# Mutations in a minibinder against a DUF4332 domain-containing protein

The target was a DUF4332 domain-containing protein from Planctomycetota.

Target sequence: MVQWTLQSNACDVLSLGPRAAGRLATVGVRTVAELLAIKPQVAADQQFSAETIAAWQREAQLLLTMPLLPSNAARILAAIHMNSSERLLHSTPTQLIAEIESLWRDPNGPTWLASQEKPSVRAVCAWIGIAHQAHKSKAA

Starting binder sequence: SAEETLYKMTDKQSDIFKKLYLKLRDMREAGDTSFDKEAFMKENNVSEETFKIIYNVVMEFLEEDANQ

Folding the sequences together gives this model.
Amino acid sequence: MVQWTLQSNACDVLSLGPRAAGRLATVGVRTVAELLAIKPQVAADQQFSAETIAAWQREAQLLLTMPLLPSNAARILAAIHMNSSERLLHSTPTQLIAEIESLWRDPNGPTWLASQEKPSVRAVCAWIGIAHQAHKSKAA
Amino acid sequence: SAEETLYKMTDKQSDIFKKLYLKLRDMREAGDTSFDKEAFMKENNVSEETFKIIYNVVMEFLEEDANQ
């Protein structure tokens, strides 16, 4: 199991392609700590919006606390503005499903959704289970 | 289907489903077979009819987890 830290390379954590990695390098972001500290409006350009940068920040926060999340799960959850294991744990399956359905129907939603399979109900419940396990580990 | 049943749950039922799912998942991992149905129903103010529906969905999902 990979354990990410604030010192981890942000592009490795997020599995970013070369254009996204190049943008972060241009604005002086290498580590997760640096990614979380930058203002999305400052990092944004014509190719990568402030919302895209903010979603990367949320995705990194999720993976720091729940490294067992599949890569696509963290990205989808970040797209619905999820940023913590506590918030995920306190969500119900029907609440998450409704938010995910809304994301898939949003005409202004991320373009990468077109090539992404919508997660099953069982997958969503498994993500809540991962948050539950992370909460139990922190309480120890 | 269990998935279709979950889609139709109210917010209250979905919360009860989550609590039961997480509780039974933890108990299975610990090898604990002492689940108290009546205590759970009383704590959550859920009817036996509604509990049976939720329980069947939970057990189907837990069976699938065990197969992974």
């Amino acid at each position: 199991m990979v354990q990410w830290t604030l010192q981890s390379n942000a592009c490795d954590v997020l599995s970013l392609g070369p254009r996204a990695a190049g943008r972060l390098a241009t604005v002086g972001v290498r580590t997760v700590a640096e990614l979380l500290a930058i203002k999305p409006q400052v990092a944004a350009d014509q190719q990568f919006s402030a919302e895209t940068i903010a979603a990367w920040q949320r995705e990194a926060q999720l993976l720091l606390t729940m490294p067992l999340l599949p890569s696509n799960a963290a990205r989808i959850l970040a797209a619905i503005h999820m940023n913590s294991s506590e918030r995920l744990l306190h969500s119900t399956p029907t609440q998450l499903i409704a938010e995910i359905e809304s994301l898939w129907r949003d005409p202004n939603g991320p373009t990468w959704l077109a090539s992404q399979e919508k997660p099953s109900v069982r997958a969503v419940c498994a993500w809540i289970g991962i948050a539950h396990q992370a909460h139990k580990s922190k309480a120890a | 289907s269990a998935e279709e049943t979950l889609y139709k749950m109210t917010d209250k039922q979905s919360d009860i489903f989550k609590k039961l799912y997480l509780k039974l998942r933890d108990m299975r991992e610990a090898g604990d077979t002492s689940f108290d149905k009546e205590a759970f129903m009383k704590e959550n103010n859920v009817s036996e009819e509604t509990f049976k529906i939720i329980y069947n969905v939970v057990m189907e999902f837990l069976e699938e987890d065990a197969n992974q």

All structures and binding outcomes described here were computed, not measured.

## 1. Ile54Met

Ile54, in the binder's fourth helix, made no steady contact with the target. After Ile54Met, predicted affinity fell sharply relative to the starting design, which remained the reference. The variant could not be placed reliably on the target. Contacts did not explain this, though the branched isoleucine may have supported the binder's own fold.

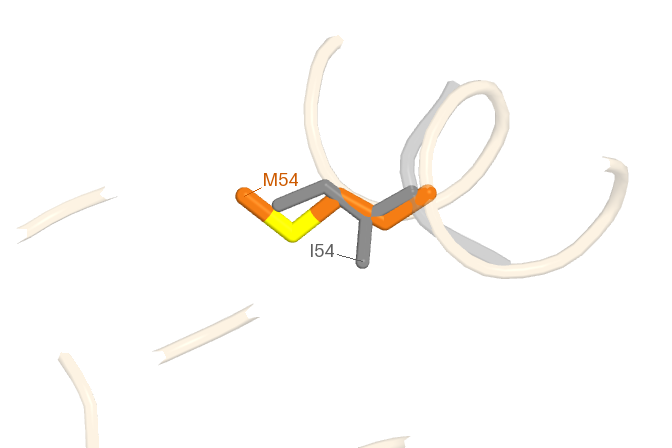
Ile54Met overlaid on the earlier pose, with the old side chain gray and the new one orange; target residues, blue in close-ups, are too distant to appear. Dashes in these pictures mark polar contacts in a single prediction; a bond that most other predictions lack is treated as absent in the text.

## 2. Glu3Asp

Glu3, in the binder's first helix, rested against target Val121 and formed a salt bridge with Arg122. The computed outcome of Glu3Asp was a large loss against the reference. Aspartate kept the bridge but no longer reached Val121, and binder Tyr21 lost contact with target Cys125. Side-chain length therefore seemed to matter as well as charge.

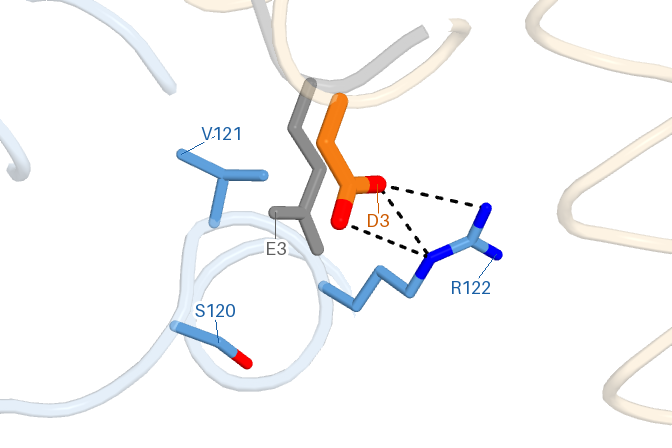
Glu3Asp with target Ser120, Val121 and Arg122.

## 3. Leu22Asn

Leu22, in the binder's second helix, lay against target Ile128 and His132. Introduced into the reference, Leu22Asn severely impaired predicted binding. No dependable pose emerged. A polar amide was probably a poor substitute for leucine on this largely nonpolar surface.

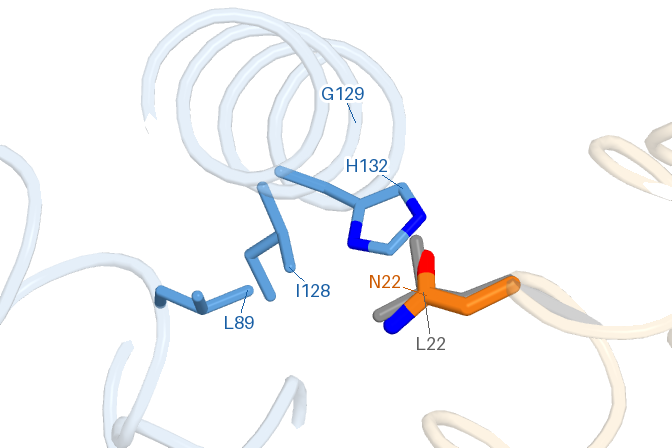
Leu22Asn overlaid on the earlier pose, with target Leu89, Ile128, Gly129 and His132.

## 4. Lys18Leu

Lys18, in the binder's second helix, hydrogen-bonded to the target backbone at Leu89 and Ser91 while lying against Pro93 and Ile128. Carrying Lys18Leu, the binder was expected to attach far less firmly than the reference. Its position on the target became uncertain. Leucine offered hydrocarbon but no amino group, so the loss of those hydrogen bonds was a likely cause.

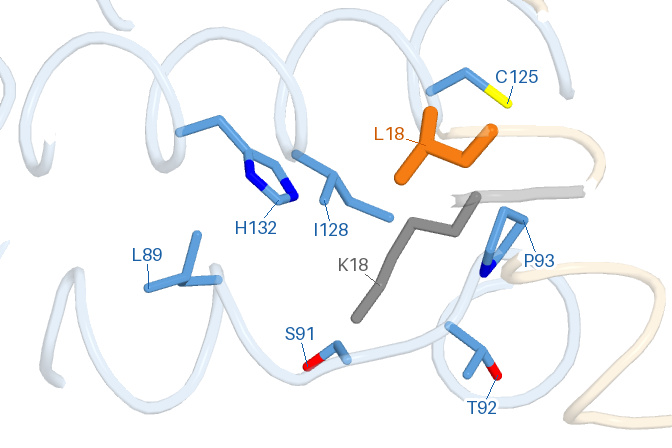
Lys18Leu with target Leu89, Ser91, Thr92, Pro93, Cys125, Ile128 and His132.

## 5. Tyr7Ala

Tyr7, in the binder's first helix, covered target Ile97 and Val121 and hydrogen-bonded to Glu101. Modelled binding after Tyr7Ala was greatly reduced from that of the reference. Alanine made no lasting target contact, apparently being too short to reach either the nonpolar patch or the carboxylate.

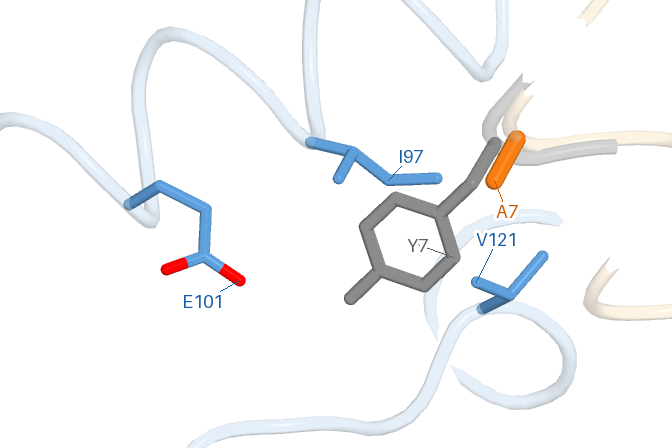
Tyr7Ala with target Ile97, Glu101 and Val121.

## 6. Glu3Trp

Binder Glu3 touched target Val121 and paired with the charge of Arg122. With Glu3Trp in place, the binder was predicted to underperform the reference by a wide margin. The model gave no trustworthy pose. Tryptophan could not form the salt bridge, and its bulky ring may have fitted poorly.

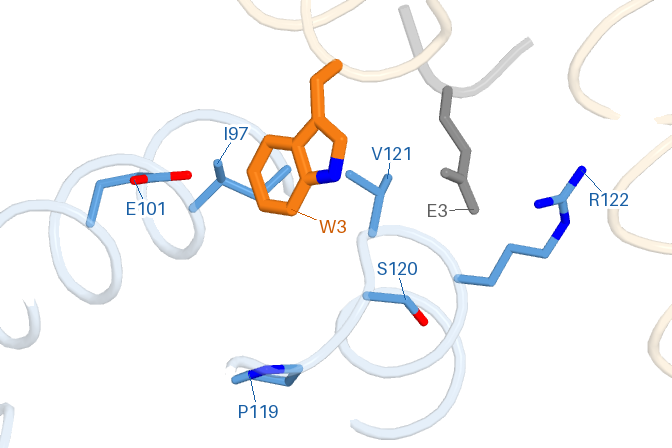
Glu3Trp overlaid on the earlier pose, with target Ile97, Glu101, Pro119, Ser120, Val121 and Arg122.

## 7. Glu64Ser

Glu64, late in the binder's fourth helix, leaned on target Arg122 and formed a salt bridge with it. Following Glu64Ser, predicted affinity dropped far below that of the reference. No reliable complex was obtained. Serine lacked the charge for the bridge, but this variant alone could not establish that as the cause.

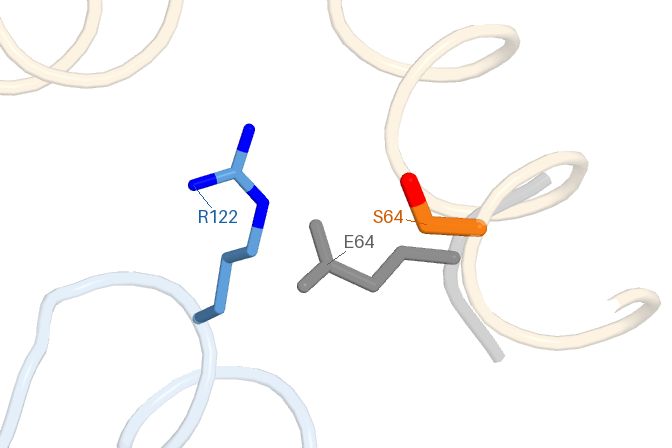
Glu64Ser overlaid on the earlier pose, with target Arg122.

## 8. Arg25Ile

Arg25, in the binder's second helix, lay over target Gly129 and hydrogen-bonded to its backbone. The computed outcome of Arg25Ile was a gain over the reference. Isoleucine only grazed target Gln133, but binder Glu29 acquired a hydrogen bond to that residue. Removing the long arginine may have let the neighboring surfaces settle together more favorably. This variant became the reference.

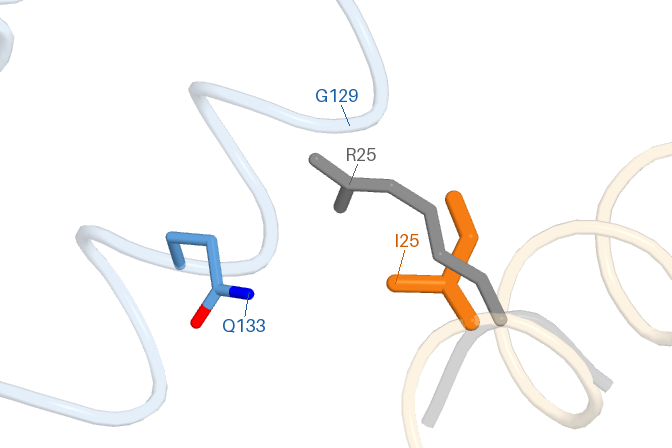
Arg25Ile with target Gly129 and Gln133.

## 9. Met9Ser

Met9, in the loop between the binder's first two helices, only brushed target Thr94. Placed in the new reference, Met9Ser heavily weakened predicted binding. The pose could no longer be determined with confidence. So slight a contact hardly explained the loss; the nonpolar bulk of methionine may instead have stabilized the binder itself.

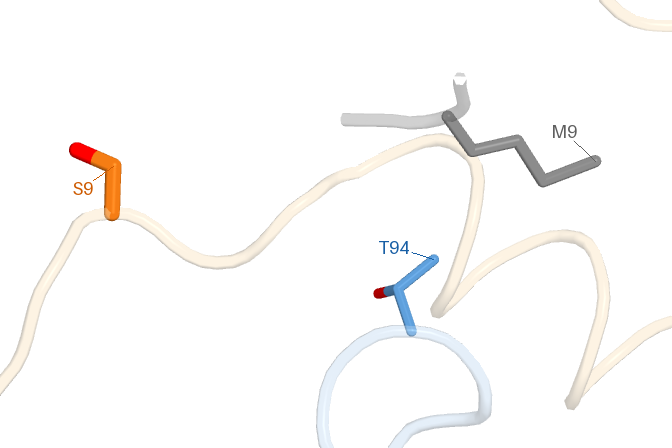
Met9Ser overlaid on the earlier pose, with target Thr94.

## 10. Tyr7Arg

Binder Tyr7 spanned target Ile97 and Val121 and offered its hydroxyl to Glu101. Carrying Tyr7Arg, the binder was expected to attach more firmly than the reference. Arginine gave up Ile97, kept Val121 and formed a salt bridge with Glu101, the likely source of the gain.

Elsewhere, binder Glu3 gained a hydrogen bond to the backbone of target Arg122, and binder Asp11 met target Thr92 and hydrogen-bonded to Gln95. Binder Leu6 and Phe17 lost contact with target Pro93, as did binder Leu22 with target Ile128. The Tyr7Arg/Arg25Ile design became the reference.

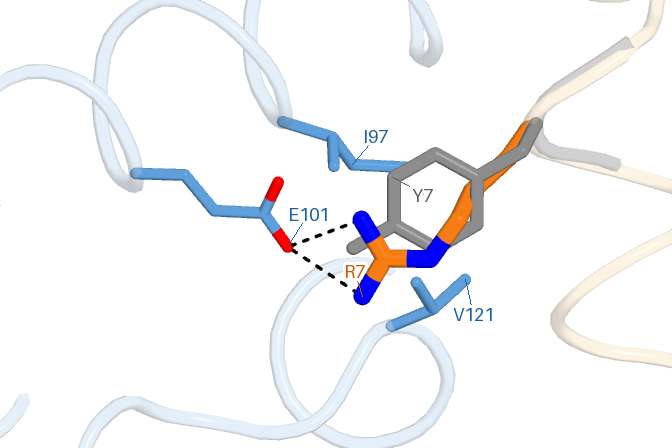
Tyr7Arg with target Ile97, Glu101 and Val121.

## 11. Arg7Asp

Binder Arg7 paired with target Glu101 and rested on Val121. Modelled binding after Arg7Asp was much weaker than for the reference. Aspartate scarcely reached Val121 and made no salt bridge. Binder Phe17 regained target Pro93, but binder Glu3 lost Val121 and its backbone hydrogen bond to Arg122, and binder Asp11 left target Thr92. A short, acidic side chain probably suited neither the distance nor the charge of Glu101.

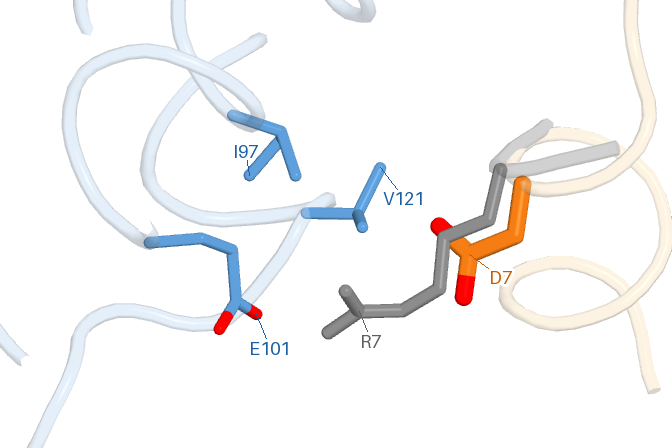
Arg7Asp with target Ile97, Glu101 and Val121.

## 12. Glu60Arg

Glu60, in the binder's fourth helix, formed a salt bridge with target Arg122. With Glu60Arg in place, the binder roughly matched the reference in predicted binding. The new arginine had no persistent target contact. The bridge seemed dispensable, perhaps because binder Glu3 and Glu64 also served Arg122. The mutation was not kept.

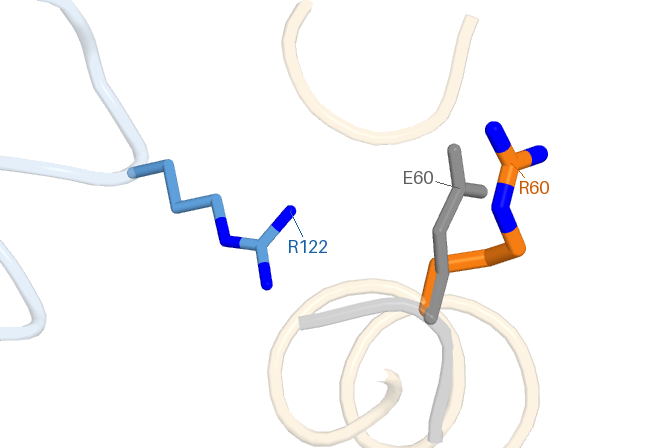
Glu60Arg with target Arg122.

## 13. Glu64Pro

Binder Glu64 met target Arg122 through both packing and a salt bridge. Following Glu64Pro, predicted affinity stayed near that of the reference, which was retained. Proline made only glancing contact with Arg122, so this bridge was apparently not essential here, and a helix-breaking residue may have been tolerable so near the chain's end. The contacts did not explain the contrast with serine, which had been tested before Arg25Ile and Tyr7Arg were present.

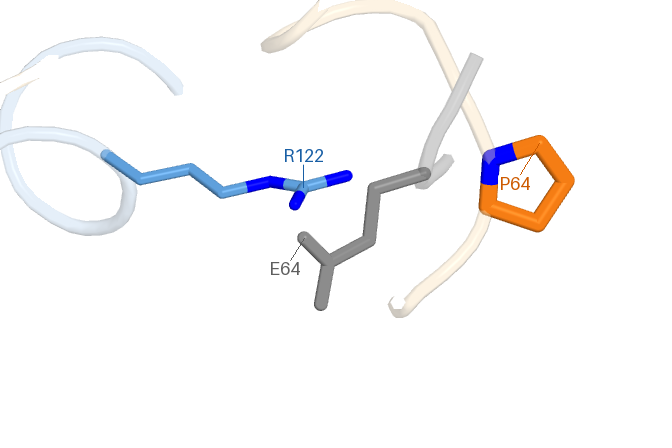
Glu64Pro with target Arg122.

## 14. Ile25Leu

Binder Ile25 made only marginal contact with target Gln133. The computed outcome of Ile25Leu was essentially a draw with the reference. Leucine lightly touched target Gly129 instead. The similar showing of the two isomers suggested that moderate size and nonpolar character counted for more than any particular contact. Isoleucine was retained.

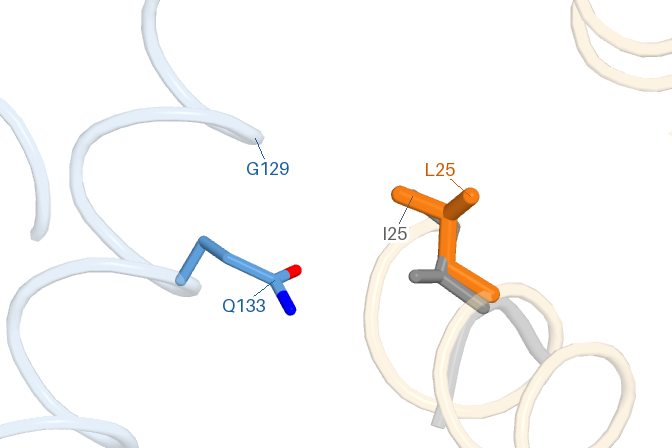
Ile25Leu with target Gly129 and Gln133.

## 15. Phe17Asp

Phe17, in the binder's second helix, sat against target Cys125. Substituted into the reference, Phe17Asp badly impaired predicted binding. No convincing pose was found. Aspartate probably removed a nonpolar contact and placed a charge where it would be costly to bury.

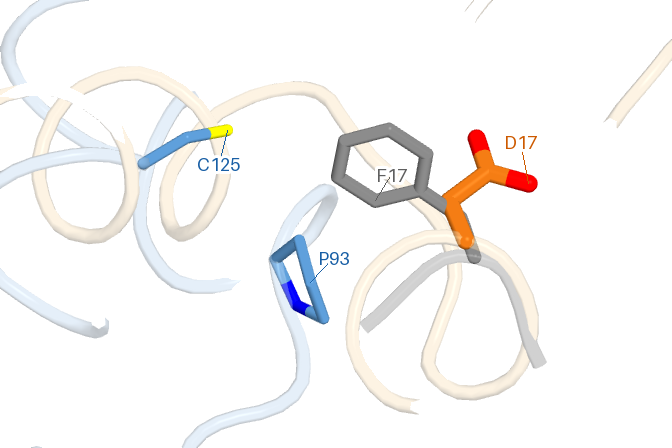
Phe17Asp overlaid on the earlier pose, with target Pro93 and Cys125.

## 16. Met9Phe

Binder Met9 lay at the fringe of the interface, just touching target Thr94. Carrying Met9Phe, the binder was expected to attach about as firmly as the reference. Phenylalanine touched Thr94 just as lightly, while binder Ser14 lost a contact with target Pro93. Taken with the serine variant, this suggested a need for nonpolar bulk within the binder. Methionine was retained.

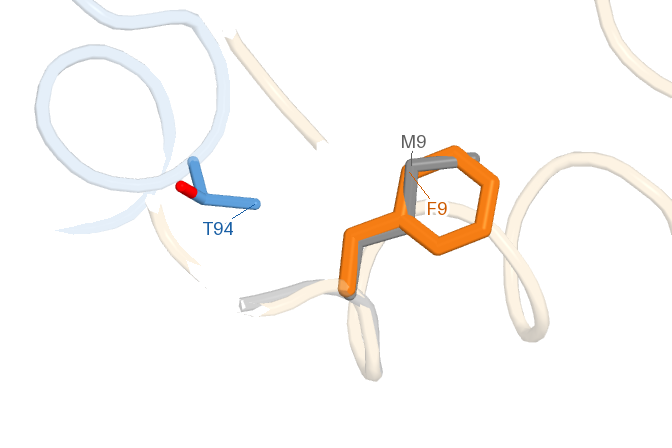
Met9Phe with target Thr94.

## The resulting design

The best design overall was Tyr7Arg/Arg25Ile. It was predicted to bind far better than the starting design, and its interface was modelled with confidence.

Final binder sequence: SAEETLRKMTDKQSDIFKKLYLKLIDMREAGDTSFDKEAFMKENNVSEETFKIIYNVVMEFLEEDANQ

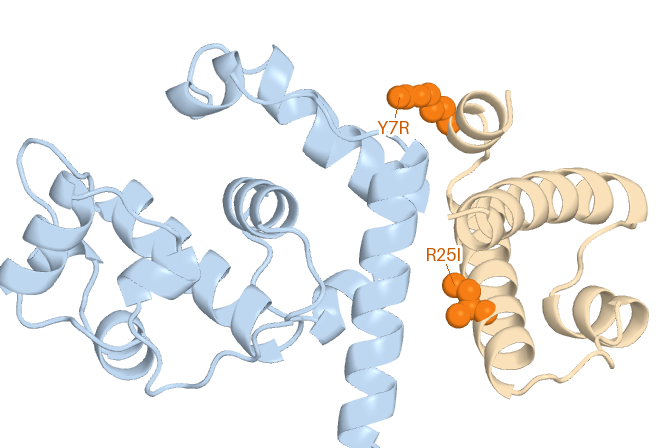
The final complex, with the target pale blue, the binder pale orange and the side chains that differ from the start as orange spheres.

## What the predictions favored for this target

Around target Glu101, Val121 and Arg122, the predictions favored long, charged side chains that could both pack and pair. Arginine was the best residue tried at binder position 7, opposite Glu101, and glutamate the best at position 3, opposite Arg122. Alanine or aspartate at 7 and aspartate or tryptophan at 3 were choices to avoid.

Along the binder's second helix, the predictions favored lysine at 18 for the target backbone at Leu89 and Ser91, and nonpolar residues at 17 and 22, facing target Cys125 and His132. Leucine at 18, aspartate at 17 and asparagine at 22 were strongly disfavored. Position 25 did well with isoleucine or leucine in place of arginine. Binder Leu6, Asp11, Ser14, Asp15, Tyr21, Asp26, Glu29 and Phe61 also contacted the target, but their importance went untested.

The salt bridges from binder positions 60 and 64 each appeared dispensable in the improved design, although serine at 64 had fared badly in the starting one. Positions with little or no target contact still called for care: the predictions favored methionine or phenylalanine over serine at 9, and isoleucine over methionine at 54.